The target is the ferritin-like metal-binding protein YciE from Ferrimonas marina.

Target sequence: MDLSELHQALVSKLGSNQVIHSAMGTLGALIPILYQHLDHAKPAADPSAAIAEAELAMEQLKALAGPEAVQKQLERRMAALNSKLGQMAEVEGVHLAAIHLWGAERQIIKTMGDAGGLIYALNRYQNQQSGTLSMVINALVECQVMCTRLHYLFDDQAIRLHKEKGLQRLRQTL

Starting minibinder sequence: VEFDDDDDDDEELEEEYAEAFLEAAEEGERALQKLLAKAFLELSKKYSKAFAAMIIGNLYHQAKSNGSDLSDSD

Here is the predicted structure of the unmutated complex.
């Protein structure tokens, strides 16, 4: 079963309310973990597991919201970022260019805000308010862009390992 | 937690935090993010993570709608 089929099967088994509730909690839990990396008063905990769980939750949200629409919006967003960052993005890619231009701490701050925005959009969508699916898709794409960027700021290998463990756990749930 | 009380609970919790979130938003995005993280942890002690996330998401949106332009705009 490929990853797209896995996430579709999970959404079908759990239902949209469970997927949304779990995603909101996972995204919420990411916020204080990321804040520790802005608060220099104490050593920050490794965020790799929280980032991985957020990425997995976002794949389930993609399956729920419509994978083709989410992918199309992601491509539009990446093209806009490419255009905005210009030659820097051509040389080193969008994510490194953004980190170098705007700074690592601002990327962490933006990620926390985007997580909050996605949580808000999910709550409105769950309450069946008109016109909210496009809000979810837009907020989800912002979070996906930022979580990919976190791989450049933190330990990419550790995040990938936690994501792989999470995928195995999800397959066994089916 | 009973849903009969949840819509009253979320309004009361949002009102309880609202002034602090608006004040943090005026101070800057770092202050807002600090309060967002703190509120989530406090609420998670009494409520589910999903409910805590809902409360802070509503507060964050309210603060951004009324507050300054905090954007790193990408």
């Amino acid at each position: 079963m490929d990853l797209s089929e896995l996430h579709q099967a999970l959404v079908s088994k759990l239902g949209s309310n469970q997927v949304i509730h779990s995603a909101m909690g996972t995204l919420g839990a990411l916020i204080p973990i990321l804040y520790q990396h802005l608060d220099h008063a104490k050593p920050a905990a490794d965020p790799s597991a929280a980032i991985a769980e957020a990425e997995l939750a976002m794949e389930q949200l993609k399956a729920l919201a419509g994978p083709e629409a989410v992918q199309k919006q992601l491509e539009r967003r990446m093209a806009a970022l490419n255009s905005k960052l210009g030659q820097m993005a051509e040389v080193e890619g969008v994510h490194l260019a953004a980190i170098h231009l705007w700074g690592a701490e601002r990327q962490i701050i933006k990620t926390m805000g985007d997580a909050g925005g996605l949580i808000y959009a999910l709550n409105r969508y769950q309450n069946q308010q008109s016109g909210t699916l496009s809000m979810v898709i837009n907020a989800l794409v912002e979070c996906q862009v930022m979580c990919t960027r976190l791989h450049y700021l933190f330990d990419d290998q550790a995040i990938r390992l936690h994501k792989e463990k999470g995928l195995q756990r999800l397959r066994q749930t089916l | 937690v009973e849903f009969d009380d949840d819509d009253d609970d979320d309004e009361e919790l949002e009102e309880e935090y609202a002034e602090a979130f608006l004040e943090a938003a005026e101070e800057g995005e770092r202050a807002l993010q600090k309060l967002l993280a703190k509120a989530f942890l406090e609420l998670s002690k009494k409520y589910s993570k999903a409910f805590a996330a809902m409360i802070i998401g509503n507060l964050y949106h309210q603060a951004k709608s009324n507050g300054s332009d905090l954007s790193d705009s990408d």

All structures and effects on binding described here are computed predictions, not measurements.

The first variant, L36M, is predicted to improve binding greatly. In the binder's second helix, Leu36 packs against the target's Ile31. Methionine keeps that contact and also reaches the target's Met112, while the binder's Gln33 gains a hydrogen bond to the backbone of target Ile109. A longer, unbranched side chain probably bridges the two hydrophobic residues more easily than leucine can. This variant becomes the reference, the best design so far, on which further mutations are made and against which they are judged.

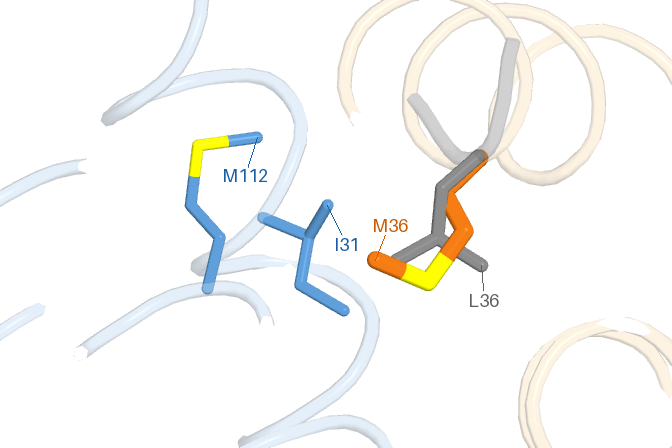
L36M beside target Ile31 and Met112, with the old side chain in gray, the new one in orange and the target's residues in blue. In every panel, a dashed line is a polar contact in that particular model; a bond that most other predictions lack is treated as absent in the text.

K49P, in the binder's third helix, is predicted to impair binding. Both lysine and proline pack against the target's Gly25, so the contacts do not explain the loss. Proline lacks a backbone amide hydrogen and restricts the chain's geometry, which may disturb the helix locally. Lys49 stays.

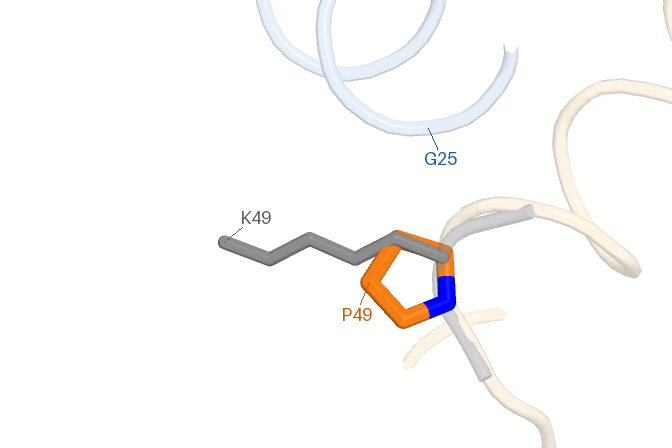
K49P next to target Gly25.

For R30K/F40E, the prediction is a severe impairment of binding, and the complex cannot be modelled reliably. In the reference, these residues of the second helix do different jobs: Arg30 forms a salt bridge with the target's Glu105, and Phe40 covers the target's Gly28, Ala29 and Pro32. Lysine preserves the positive charge but has fewer ways to donate hydrogen bonds, while glutamate would bring a charge onto a nonpolar patch. Either could be costly, and neither is kept.

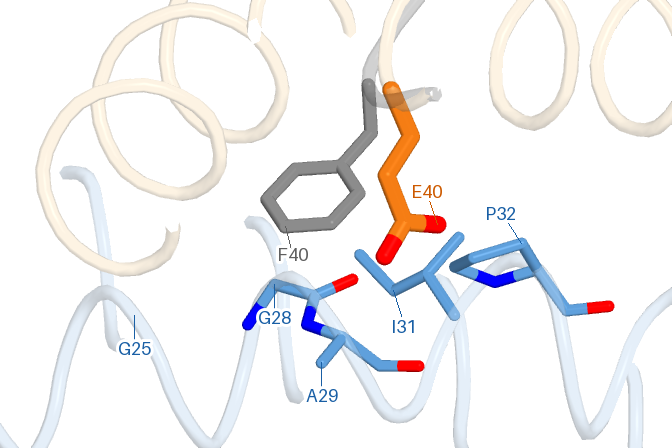
F40E laid onto the earlier design's pose, with target Gly28, Ala29, Ile31 and Pro32.

F40V/A53I is also predicted to impair binding severely, leaving no trustworthy placement of the binder. Valine is hydrophobic but may be too short to cover the patch under the binder's Phe40. In the third helix, Ala53 sits against the target's Met24 and Ile119, where isoleucine may be too bulky. Both new residues also branch at the beta carbon, a shape that helices tend to disfavor. The pair is discarded without showing which matters more.

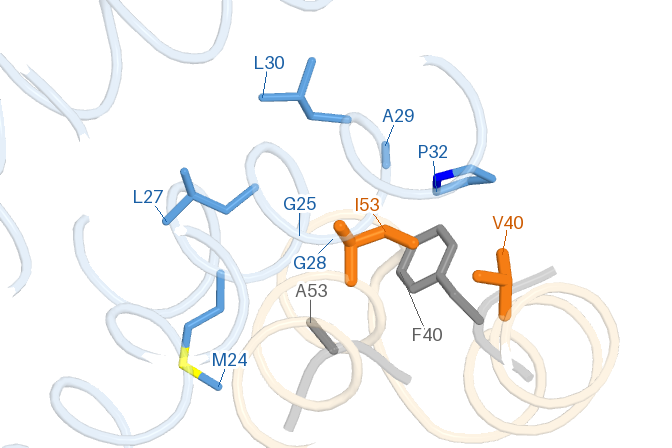
F40V/A53I laid onto the earlier design's pose, near target Met24, Gly28, Ala29 and Pro32.

A large impairment of binding is predicted for H61Q/D74F. His61, in the binder's third helix, packs against the target's Tyr120 and hydrogen-bonds to it; glutamine retains only the packing. Asp74, at the end of the binder's tail, forms a salt bridge with target Arg149 and a backbone hydrogen bond with Lys84, and touches Leu81, Trp102 and Lys110. Phenylalanine instead lies against the target's Trp102, Arg106, Gln107 and Lys110, with a backbone hydrogen bond to Arg149. Removing an acid from such basic surroundings could be unfavorable, though the two mutations cannot be judged separately. The reference stands.

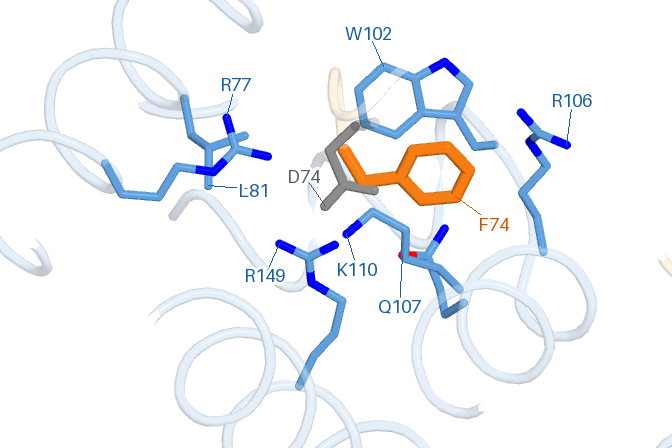
D74F among target residues including Trp102, Arg106, Lys110 and Arg149.

With F40S/K49H, binding is again predicted to be strongly impaired, and the binder's position becomes uncertain. Serine is small and polar, so it would probably leave much of the target's Gly28, Ala29 and Pro32 uncovered. Histidine replaces the flexible lysine next to target Gly25 with a shorter, stiffer side chain. Both mutations are dropped. Each replacement of the binder's Phe40 so far has come with another mutation, so its importance remains an inference.

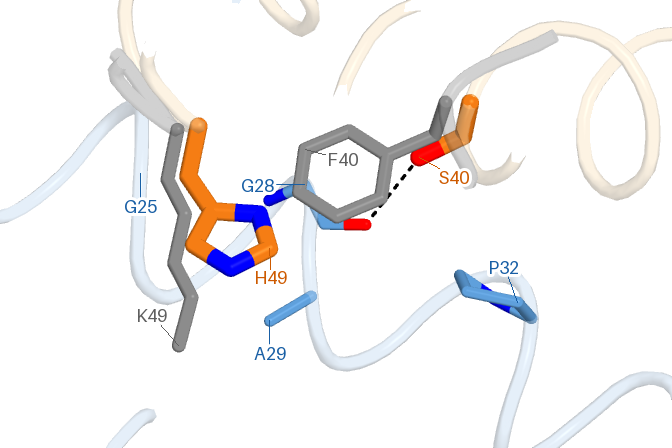
F40S/K49H with target Gly25, Gly28, Ala29 and Pro32.

A50Q/D74L is predicted to impair binding. In the third helix, glutamine packs against the target's His21 just as Ala50 does, but the neighboring binder residue Lys49 loses touch with target Gly25. Leu74 lies against the target's Trp102, Arg106 and Lys110, and keeps only a backbone hydrogen bond where aspartate had a salt bridge to Arg149. The cost might come from the lost charge, from a small displacement caused by the larger glutamine, or from both. Neither is carried forward.

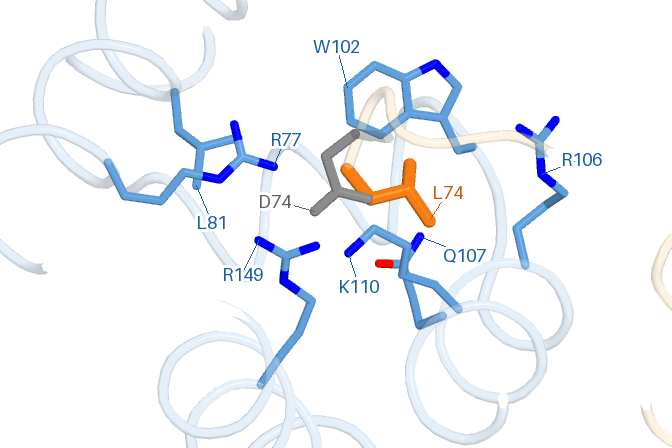
D74L near target Trp102, Arg106, Lys110 and Arg149.

The variant K34S/F40M is predicted to improve binding. Lys34, in the binder's second helix, only packs against the target's Tyr35, whereas serine both packs and forms a hydrogen bond. Met40 still covers target Gly28 and Pro32, though it gives up Ala29, and the binder's Arg30 gains contact with target Ile109. Evidently position 40 need not be aromatic, and a flexible nonpolar chain may adapt well to this surface. The gain could equally come from the serine's hydrogen bond. Both mutations join L36M in the new reference.

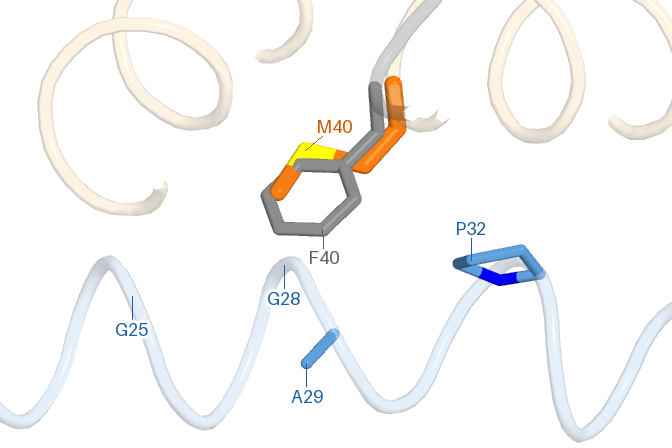
F40M over target Gly25, Gly28, Ala29 and Pro32.

M36F/L41F is predicted to impair binding heavily, and no dependable model of the complex emerges. In the reference's second helix, Met36 spans the target's Ile31 and Met112, and Leu41 rests on its Pro32. The replacements are still hydrophobic, which suggests a problem of shape: a broad, rigid ring at either position may hold the helix away from the target. Met36 and Leu41 remain.

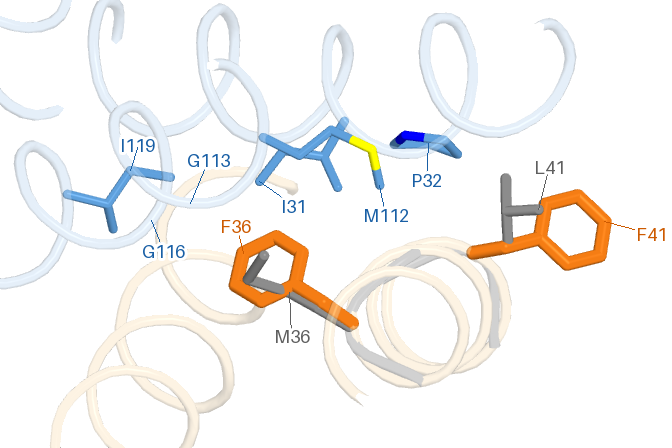
M36F/L41F laid onto the earlier design's pose, near target Ile31, Pro32 and Met112.

On its own, M40W brings a large predicted impairment of binding. Tryptophan touches the target's Gly28 and Pro32 and regains Ala29, so locally it looks adequate. Elsewhere, however, the binder's Arg30 loses target Ile109, and its Tyr60 loses target Gly116. The bulky indole probably shifts how both helices sit on the target. Covering more surface at one position can thus cost contacts at others, and the reference keeps Met40.

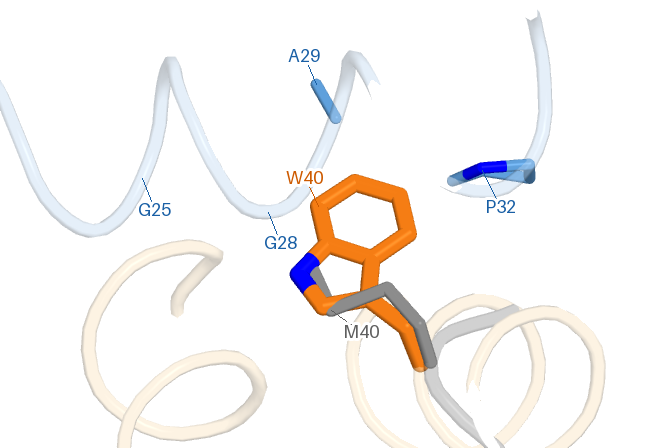
M40W above target Gly25, Gly28, Ala29 and Pro32.

Binding is predicted to improve with G57A/Y60F, both in the third helix. Gly57 only grazes the target's Gly116, Ile119 and Tyr120, while alanine packs against Ile119 and Tyr120. Its methyl group probably fills a small gap, and alanine also favors a helix more than glycine does. Phe60 lies over target Gly113 and Gly116 as tyrosine did, so the hydroxyl appears dispensable. Nearby, the binder's Met54 takes up contact with target Met24 as Ala53 loses it, and the binder's Arg30 no longer packs against target Leu38. The benefit cannot be assigned to either mutation alone, and both enter the reference.

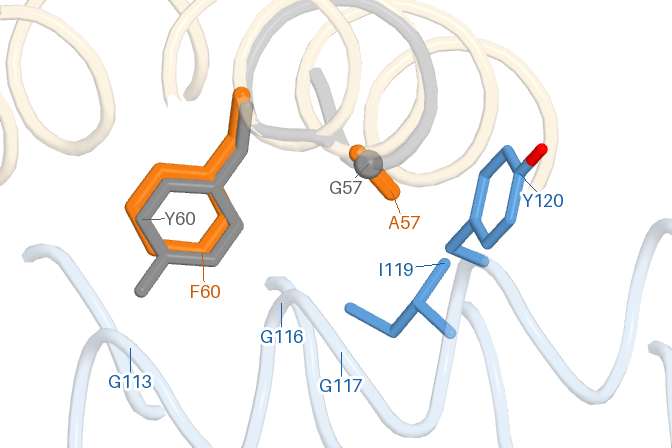
G57A/Y60F facing target Gly113, Gly116, Ile119 and Tyr120.

E29P/M40F is predicted to impair binding. Glu29, in the second helix, packs against the target's Ile109, which proline scarcely reaches, and proline may also strain the helix. Restoring Phe40 recovers the contact with target Ala29, and the binder's Ala53 again meets target Met24, yet these additions do not make up the difference. Since phenylalanine was accommodated in earlier references, the proline is a plausible cause, though it is not tested alone. The variant is set aside.

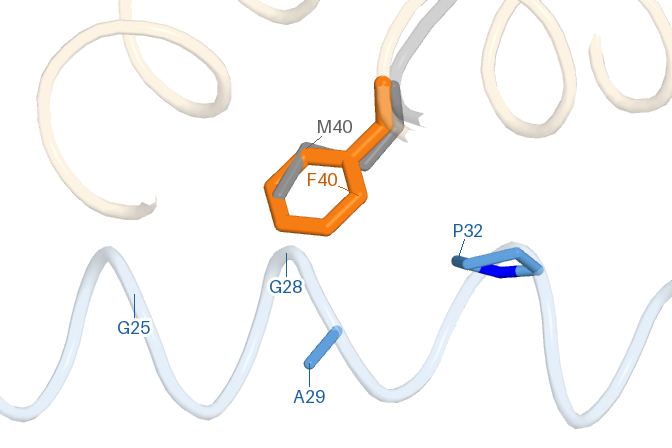
M40F against target Gly25, Gly28, Ala29 and Pro32.

H61M/S73G leaves predicted binding essentially unchanged. Met61 packs against the target's Tyr120 without histidine's hydrogen bond, and the binder's Ala57 gains contact with target Gly116. Position 73, in the tail, makes no lasting contact as either serine or glycine. The hydrogen bond at position 61 therefore seems replaceable, perhaps by better nonpolar packing, and its loss alone may not explain the earlier H61Q/D74F result. The reference is retained.

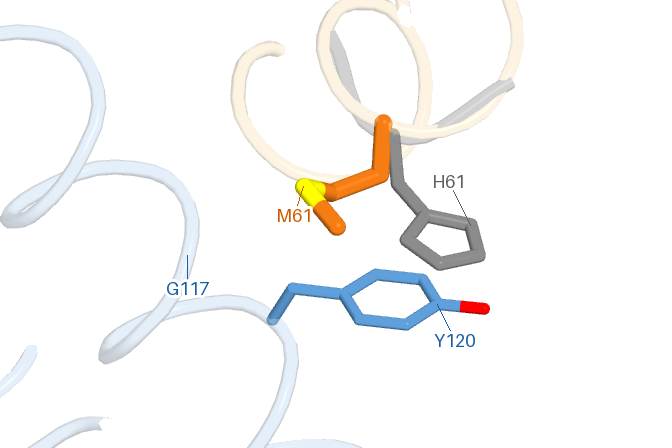
H61M beside target Gly117 and Tyr120.

V1F/M54K is predicted to impair binding sharply. The binder's first residue makes no persistent contact with the target before or after mutation. In the third helix, Met54 packs against the target's Met24 and Asn123, but lysine keeps only Asn123, and the binder's Gln33 loses its hydrogen bond to the backbone of target Ile109. A charge at a site of hydrophobic packing is the likelier explanation, although V1F is not ruled out. Neither mutation is adopted.

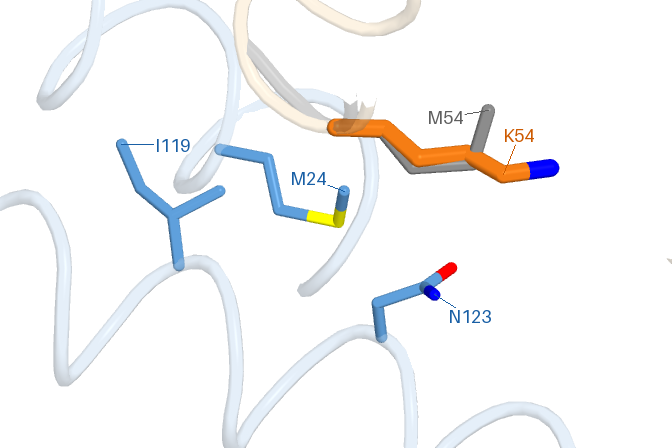
M54K with target Met24, Ile119 and Asn123.

For A37Y/M40Y, binding is predicted to be greatly impaired, with no reliable bound arrangement. Ala37, in the second helix, nestles among the target's Ile31, Pro32 and Tyr35, where there is probably no room for a tyrosine ring. Tyr40 would add bulk and a polar hydroxyl about one helical turn away, over target Gly28 and Pro32. Crowding is a reasonable inference, and the pair is not kept.

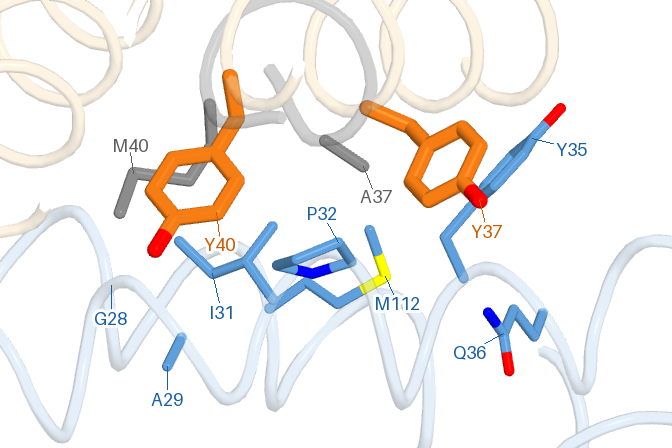
A37Y/M40Y laid onto the earlier design's pose, near target Gly28, Ile31, Pro32 and Tyr35.

The best design overall carries K34S/L36M/F40M/G57A/Y60F. It is predicted to bind far better than the starting design, and its interface is modelled with confidence.

Final sequence: VEFDDDDDDDEELEEEYAEAFLEAAEEGERALQSLMAKAMLELSKKYSKAFAAMIIANLFHQAKSNGSDLSDSD

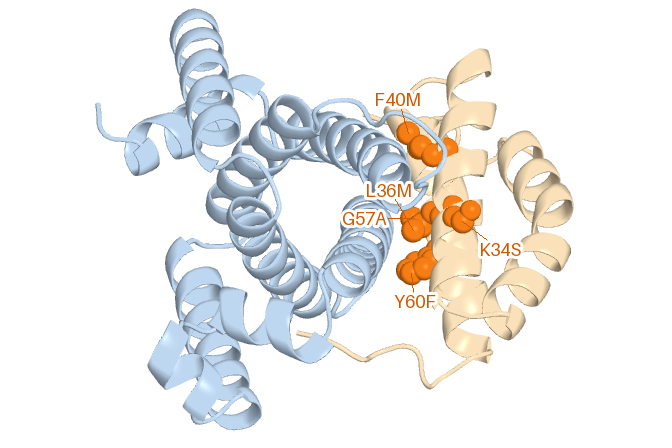
The whole final complex, with the target in pale blue, the binder in pale orange and the side chains that differ from the start as orange spheres.

On this target, the predictions favor two binder helices lying closely against a largely nonpolar, glycine-rich helical surface. The binder's second helix does best with flexible hydrophobic residues: Met36 between target Ile31 and Met112, and Met40 over Gly28 and Pro32. Beside them, small Ala37 and aliphatic Leu41 complete the packing around target Pro32. Polar contacts flank this core, from binder Arg30 to target Glu105 and the Leu38 backbone, from Gln33 to the Ile109 backbone, and from Ser34 to Tyr35.

In the third helix, the favored design has alanines at 50, 53 and 57 facing the target's His21, Ile119 and Tyr120, a hydrophobic Met54 against Met24, and a flat Phe60 over Gly113 and Gly116. Histidine or methionine appears to serve at 61, against target Tyr120. Variants with a hydrophobic residue in place of binder Asp74 fare worse, but the tail is not part of the final predicted interface, so that lesson is tentative.

The clearest things to avoid are tryptophan at binder position 40 and proline at 49, each tested alone. Paired mutations suggest further caution with rings at 36, 37 and 41, larger residues at 50 and 53, short or charged side chains at 40, a charge at 54 and proline at 29. Overall, the predictions favor side chains that fill small gaps while letting both helices stay close to the target.